The antibody Fv in this study covered a largely helical surface on a DUF4911 domain-containing protein from Desulfofustis. The patch mixed hydrophobic and acidic side chains and took in a short loop. All structures were modelled, and computation rather than experiment decided whether a swap strengthened binding, weakened it or left it alone.

Target sequence: MTVFQEKRLTETFFRIEPRQFHLVKFILEGYDNLAVLSSLSSTSGLIRLRCAEESLPDLIGLLTALAPTIKRNRLV

Starting design: VH: EVQLVESGGGLVQPGGSLRLSCAASGFTLSSYYMHWVRQAPGKGLEWVAYINTRVGRISYADSVKGRFTISADTSKNTAYLQMNSLRAEDTAVYYCARGERAYNIIIILAYWGQGTLVTVSS VL: DIQMTQSPSSLSASVGDRVTITCRASQSIYNLLAWYQQKPGKAPKLLIYSASTLQSGVPSRFSGSGSGTDFTLTISSLQPEDFATYYCQQLLGKTGTFGQGTKVEIK

Residues are numbered sequentially along each chain, not by an antibody numbering scheme.

## Design 1: heavy-chain position 33

Swapping heavy-chain tyrosine 33 to arginine was predicted to impair binding. In CDR-H1, the tyrosine had rested against the target's Asp58 and hydrogen-bonded to it. Arginine might seem a natural partner for aspartate, but the variant could not be placed reliably. Opposite charges help only when the geometry suits them.

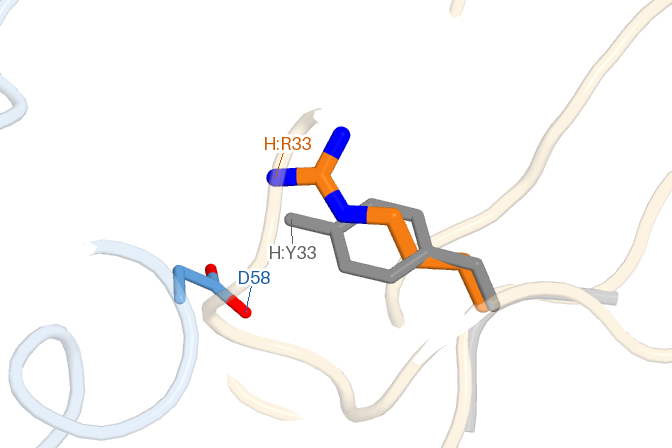
Heavy-chain tyrosine 33 to arginine, overlaid on the earlier pose near target Asp58, with the old side chain gray, the new one orange and target residues blue. Throughout, dashed lines are the polar contacts of just the one model drawn; the discussion ignores those that don't recur across predictions.

## Design 2: heavy-chain position 57

With heavy-chain arginine 57 changed to methionine, predicted affinity was lower. This CDR-H2 arginine had hydrogen-bonded to the backbone of target Asp32. Methionine keeps much of the length but has no charge or side-chain hydrogen-bond donor, which may explain the setback, although its binding mode was uncertain.

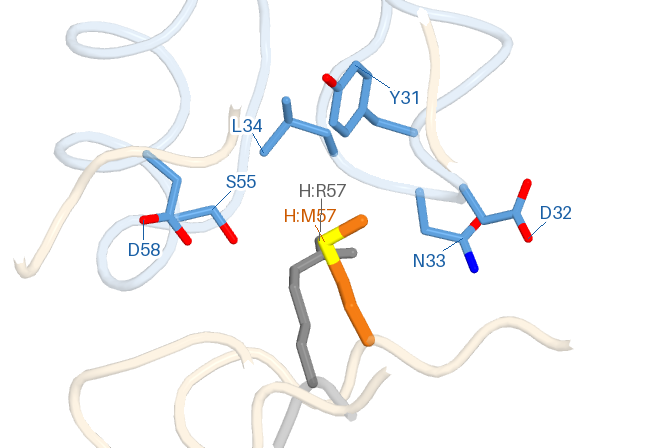
Heavy-chain arginine 57 to methionine, near target Asp32, Asn33 and Asp58.

## Design 3: heavy-chain position 106

Heavy-chain isoleucine 106 to proline came out behind in the prediction. The isoleucine, in CDR-H3, had made a hydrophobic contact with target Leu62. No dependable model of the new complex emerged, but proline reaches less far and constrains the backbone, so it may have distorted the loop.

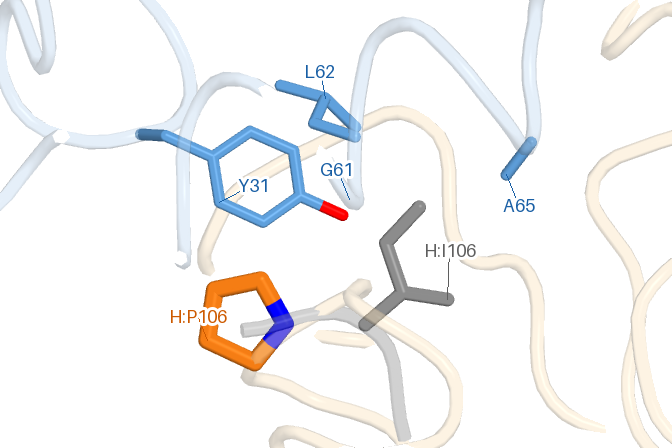
Heavy-chain isoleucine 106 to proline, near target Leu62 and Ala65.

## Design 4: light-chain position 32

Changing light-chain leucine 32 to aspartate was predicted to diminish binding. This CDR-L1 leucine had nestled against target Leu66, whereas the variant's placement was unresolved. Burying a charge against a hydrocarbon side chain means shedding water with little in return, a likely source of the penalty.

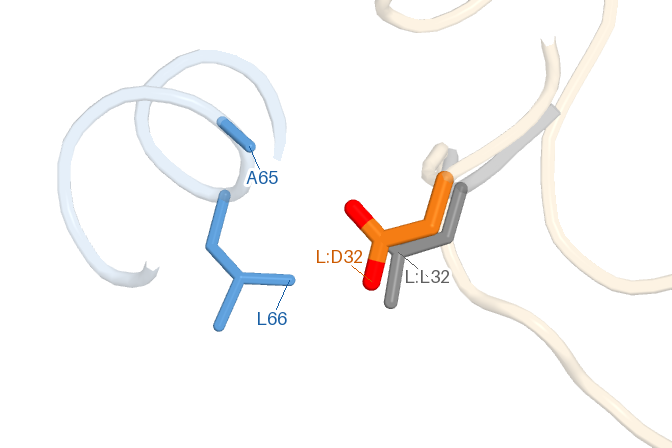
Light-chain leucine 32 to aspartate, overlaid on the earlier pose near target Ala65 and Leu66.

## Design 5: heavy-chain position 103

Heavy-chain tyrosine 103 to phenylalanine left predicted affinity about the same. Both rings lay against target Pro57 from CDR-H3, suggesting that the hydroxyl added little. With no clear gain, the swap was not kept.

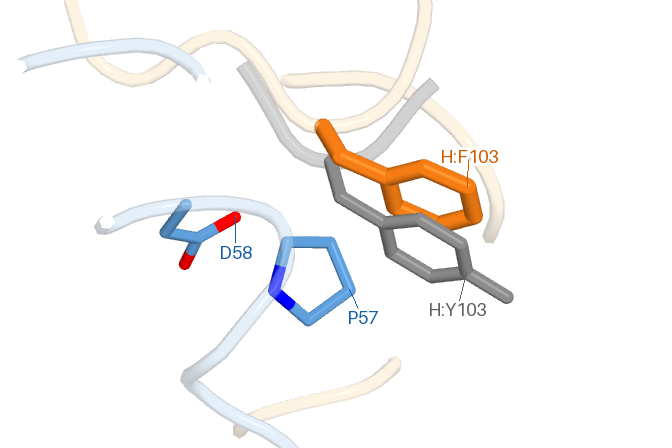
Heavy-chain tyrosine 103 to phenylalanine, near target Pro57 and Asp58.

## Design 6: heavy-chain position 105

Predicted affinity fell when heavy-chain isoleucine 105 went to threonine. The CDR-H3 isoleucine had pressed against target Tyr31. Threonine is similarly branched but smaller and more polar, so it probably offered the ring less hydrophobic surface, though the model was too uncertain to show this.

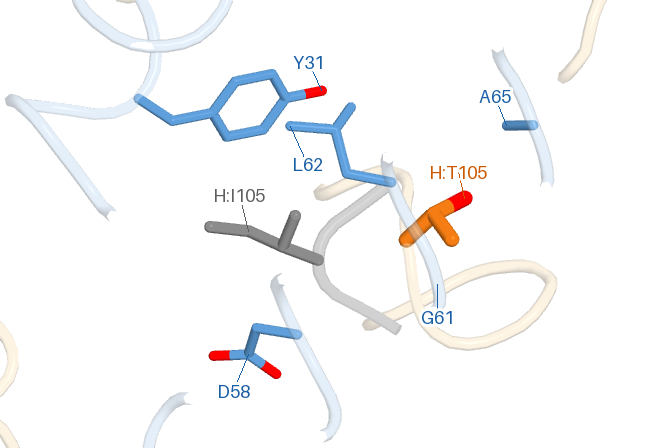
Heavy-chain isoleucine 105 to threonine, near target Tyr31, Asp58 and Leu62.

## Design 7: light-chain position 31

Swapping light-chain asparagine 31 to methionine was predicted to roughly preserve binding. The CDR-L1 asparagine had only grazed target Ala65 and Thr69, and methionine just brushed Pro68 and Thr69. Such glancing contacts apparently made little difference, and the starting design remained the best design so far.

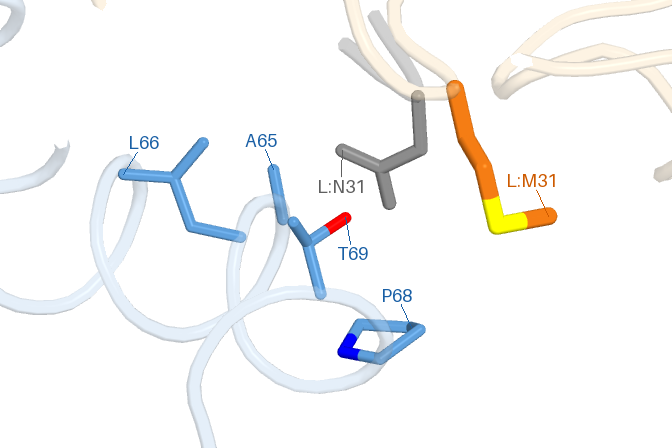
Light-chain asparagine 31 to methionine, near target Ala65, Pro68 and Thr69.

## Design 8: heavy-chain position 106, light-chain positions 27 and 91

Heavy-chain isoleucine 106 to leucine, light-chain glutamine 27 to histidine and light-chain leucine 91 to glutamine were together predicted to improve binding. In CDR-L1, His27 met target Phe26, a ring-to-ring pairing where glutamine had made no lasting contact. Leu106 touched target Leu62 more lightly than isoleucine had and skimmed Ala65, while Gln91, in CDR-L3, gave up a faint contact with target Tyr31.

Elsewhere, heavy-chain Arg57 gained a hydrogen bond to the backbone of target Asn33, and heavy-chain Ile105 reached Leu34. Light-chain Tyr30 gained contact with target Pro68 but left Leu23, and heavy-chain Tyr33 stopped leaning on Asp58. No swap could be credited alone. All three were carried forward as the best design so far.

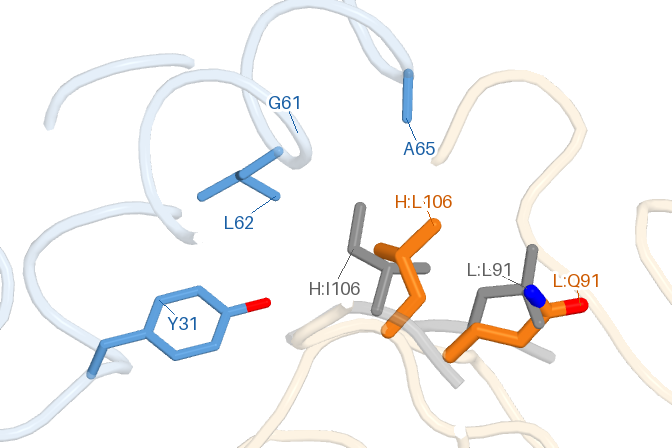
Heavy-chain isoleucine 106 to leucine and light-chain leucine 91 to glutamine, near target Tyr31, Leu62 and Ala65.

## Design 9: heavy-chain position 57

Heavy-chain arginine 57 to alanine came out behind the best design so far in the prediction. The arginine had hydrogen-bonded to target Ser55 and the backbone of Asp32 and Asn33, lain against Leu34 and formed a salt bridge with Asp58. The variant's position was unclear, but a lone methyl group could hardly replace that network.

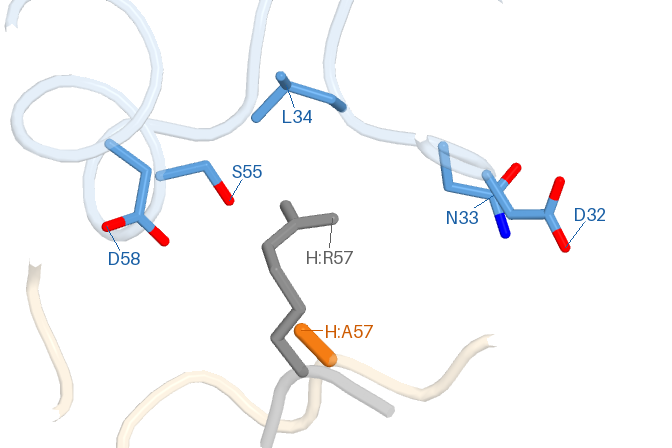
Heavy-chain arginine 57 to alanine, near target Asp32, Asn33, Ser55 and Asp58.

## Design 10: heavy-chain position 106

Swapping heavy-chain leucine 106 to tryptophan was predicted to impair binding severely. Leucine had made only light contact with target Leu62 and Ala65, but that did not necessarily mean there was room to spare. The bulky indole may have crowded the helix, though no trustworthy arrangement was found.

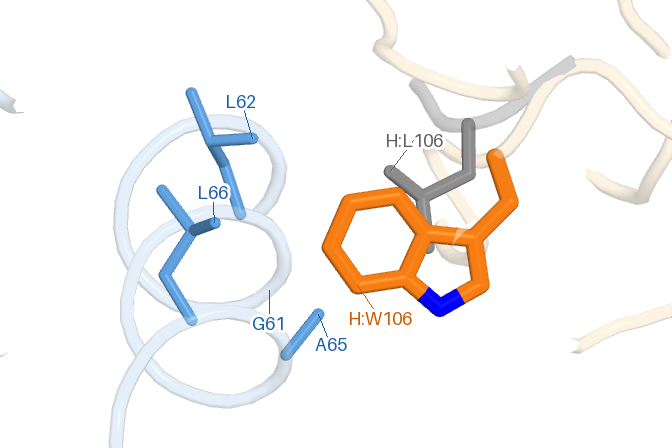
Heavy-chain leucine 106 to tryptophan, overlaid on the earlier pose near target Leu62 and Ala65.

## Design 11: heavy-chain positions 33 and 58, light-chain position 94

With heavy-chain tyrosine 33 to threonine, heavy-chain isoleucine 58 to leucine and light-chain lysine 94 to leucine combined, predicted affinity was lower. Tyr33 had hydrogen-bonded to target Asp58, and Ile58, in CDR-H2, had grazed target Asp32. Lys94, in CDR-L3, had rested on target Gly30 and formed a salt bridge with Asp32. Losing that charge pair was a plausible cost, but simultaneous swaps and an uncertain model left the cause open.

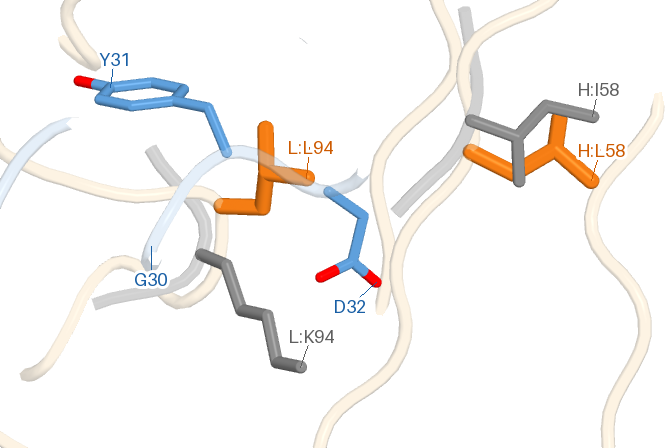
Light-chain lysine 94 to leucine and heavy-chain isoleucine 58 to leucine, near target Gly30, Tyr31 and Asp32.

## Design 12: heavy-chain position 33

Heavy-chain tyrosine 33 to asparagine came out about level in the prediction. The shorter side chain lost the hydrogen bond to target Asp58 and found no regular partner. Heavy-chain Ile105 gained contact with target Leu62, while heavy-chain Arg57 lost its bond to the Asp32 backbone and Tyr103 left Pro57. The tyrosine's bond thus seemed dispensable, hinting that arginine here had brought a problem of its own. The swap was not kept.

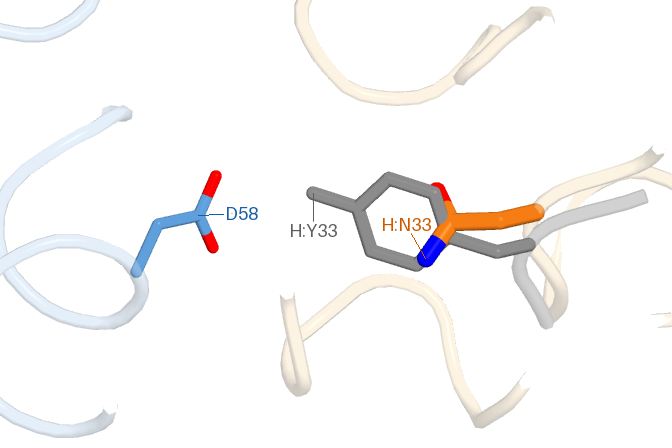
Heavy-chain tyrosine 33 to asparagine, near target Asp58.

## Design 13: heavy-chain position 50

Changing heavy-chain tyrosine 50 to asparagine was predicted to boost binding. The CDR-H2 tyrosine had just brushed target Tyr31, and asparagine made no persistent contact. Heavy-chain Tyr33 settled back against target Asp58, while the backbone of light-chain Gly93 lost its hydrogen bond to Tyr31. These contacts did not clearly explain the gain, though removing a large ring may have eased the fit. This became the best design so far.

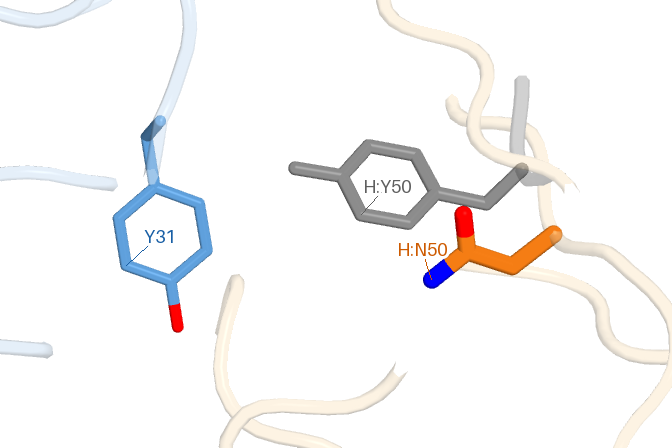
Heavy-chain tyrosine 50 to asparagine, near target Tyr31.

## Design 14: heavy-chain position 106

Predicted affinity dropped with heavy-chain leucine 106 changed to methionine. Leucine had by now settled against target Leu62. Methionine touched both Leu62 and Ala65, but neighboring heavy-chain Ile105 lost target Leu34. Together with the proline and tryptophan results, this suggested a site suited to a medium-sized, branched side chain.

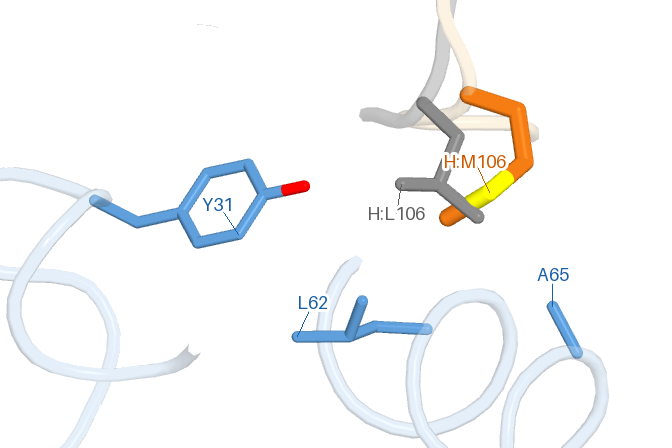
Heavy-chain leucine 106 to methionine, near target Tyr31, Leu62 and Ala65.

## Design 15: light-chain position 30

Light-chain tyrosine 30 to alanine came out far ahead in the prediction. The CDR-L1 tyrosine had lain against target Leu23 and Thr69. Alanine kept only Thr69, and heavy-chain Ile105 lost target Leu34. Lost contacts could not account for the gain, but the ring may have been an awkward fit that alanine relieved. The swap joined the best design so far.

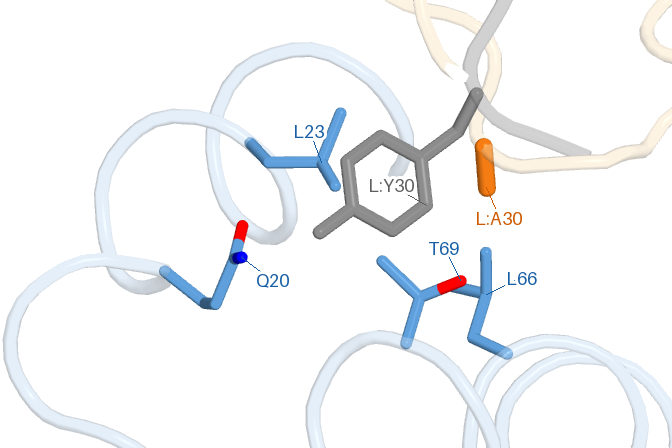
Light-chain tyrosine 30 to alanine, near target Leu23 and Thr69.

## Design 16: light-chain position 92

Swapping light-chain leucine 92 to histidine was predicted to diminish binding sharply. In CDR-L3, leucine had sat against target Ile27 and Tyr31, its backbone hydrogen-bonded to Tyr31. Histidine still touched both but exchanged that bond for one to the Ile27 backbone.

Light-chain Asn31 and Gly93 gained hydrogen bonds to the target's Ala65 backbone and Tyr31, respectively, and heavy-chain Ile105 regained Leu34. However, heavy-chain Arg57 lost its salt bridge with target Asp58, and light-chain Lys94 its bond to the Gly30 backbone. A polar ring in a hydrophobic spot, along with these losses, probably outweighed the new bonds.

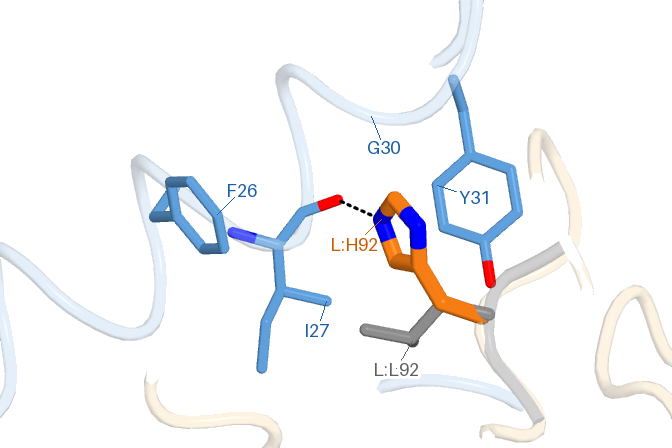
Light-chain leucine 92 to histidine, near target Ile27 and Tyr31.

## Design 17: heavy-chain position 57

Heavy-chain arginine 57 to alanine, now made on the updated best design so far, was again predicted to impair binding. Alanine kept none of the arginine's contacts with target Asp32, Asn33, Leu34, Ser55 and Asp58, and heavy-chain Ile105 also left Asp58. The site appeared to need both reach and hydrogen-bond donors.

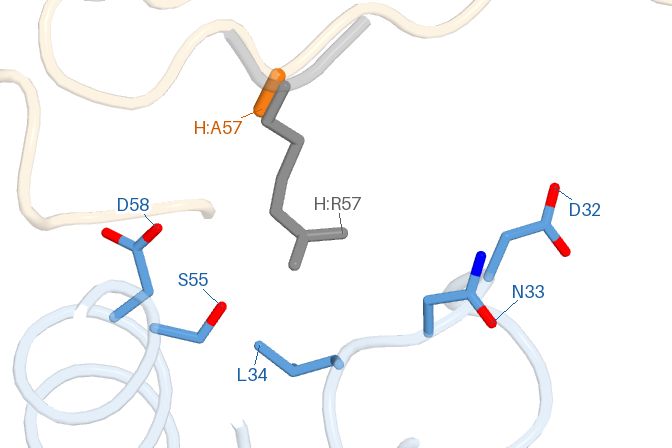
Heavy-chain arginine 57 to alanine, near target Asp32, Leu34, Ser55 and Asp58.

## What the target wanted

Design 15 was the best overall, with a confidently modelled interface and much higher predicted affinity than the start. It carried heavy-chain Asn50 and Leu106 and light-chain His27, Ala30 and Gln91.

Final design: VH: EVQLVESGGGLVQPGGSLRLSCAASGFTLSSYYMHWVRQAPGKGLEWVANINTRVGRISYADSVKGRFTISADTSKNTAYLQMNSLRAEDTAVYYCARGERAYNILIILAYWGQGTLVTVSS VL: DIQMTQSPSSLSASVGDRVTITCRASHSIANLLAWYQQKPGKAPKLLIYSASTLQSGVPSRFSGSGSGTDFTLTISSLQPEDFATYYCQQQLGKTGTFGQGTKVEIK

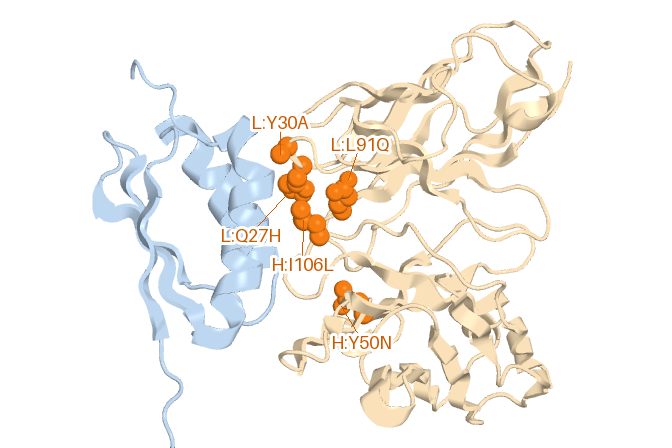
The final complex, with the target pale blue, the binder pale orange and side chains that differ from the start as orange spheres.

At the target's acidic patch, the predictions favored heavy-chain Arg57, linking the Asp32–Leu34 loop to Ser55 and Asp58. Heavy-chain Arg54 and light-chain Lys94 also formed salt bridges, with Asp58 and Asp32 respectively, though neither was tested alone.

On the hydrophobic surface, they favored branched aliphatic side chains: heavy-chain Ile105 against Tyr31, heavy-chain Leu106 against Leu62, light-chain Leu32 against Leu66, and light-chain Leu92 against Ile27 and Tyr31. Either tyrosine or phenylalanine served at heavy-chain 103, over Pro57. Light-chain His27 met Phe26, but its own contribution was never isolated.

Smaller side chains were preferred to tyrosine at light-chain 30 and heavy-chain 50, even at the cost of contacts. The predictions argued against polar replacements in the hydrophobic core of the interface, against proline, methionine or tryptophan at heavy-chain 106, and against arginine at heavy-chain 33 or its removal from heavy-chain 57.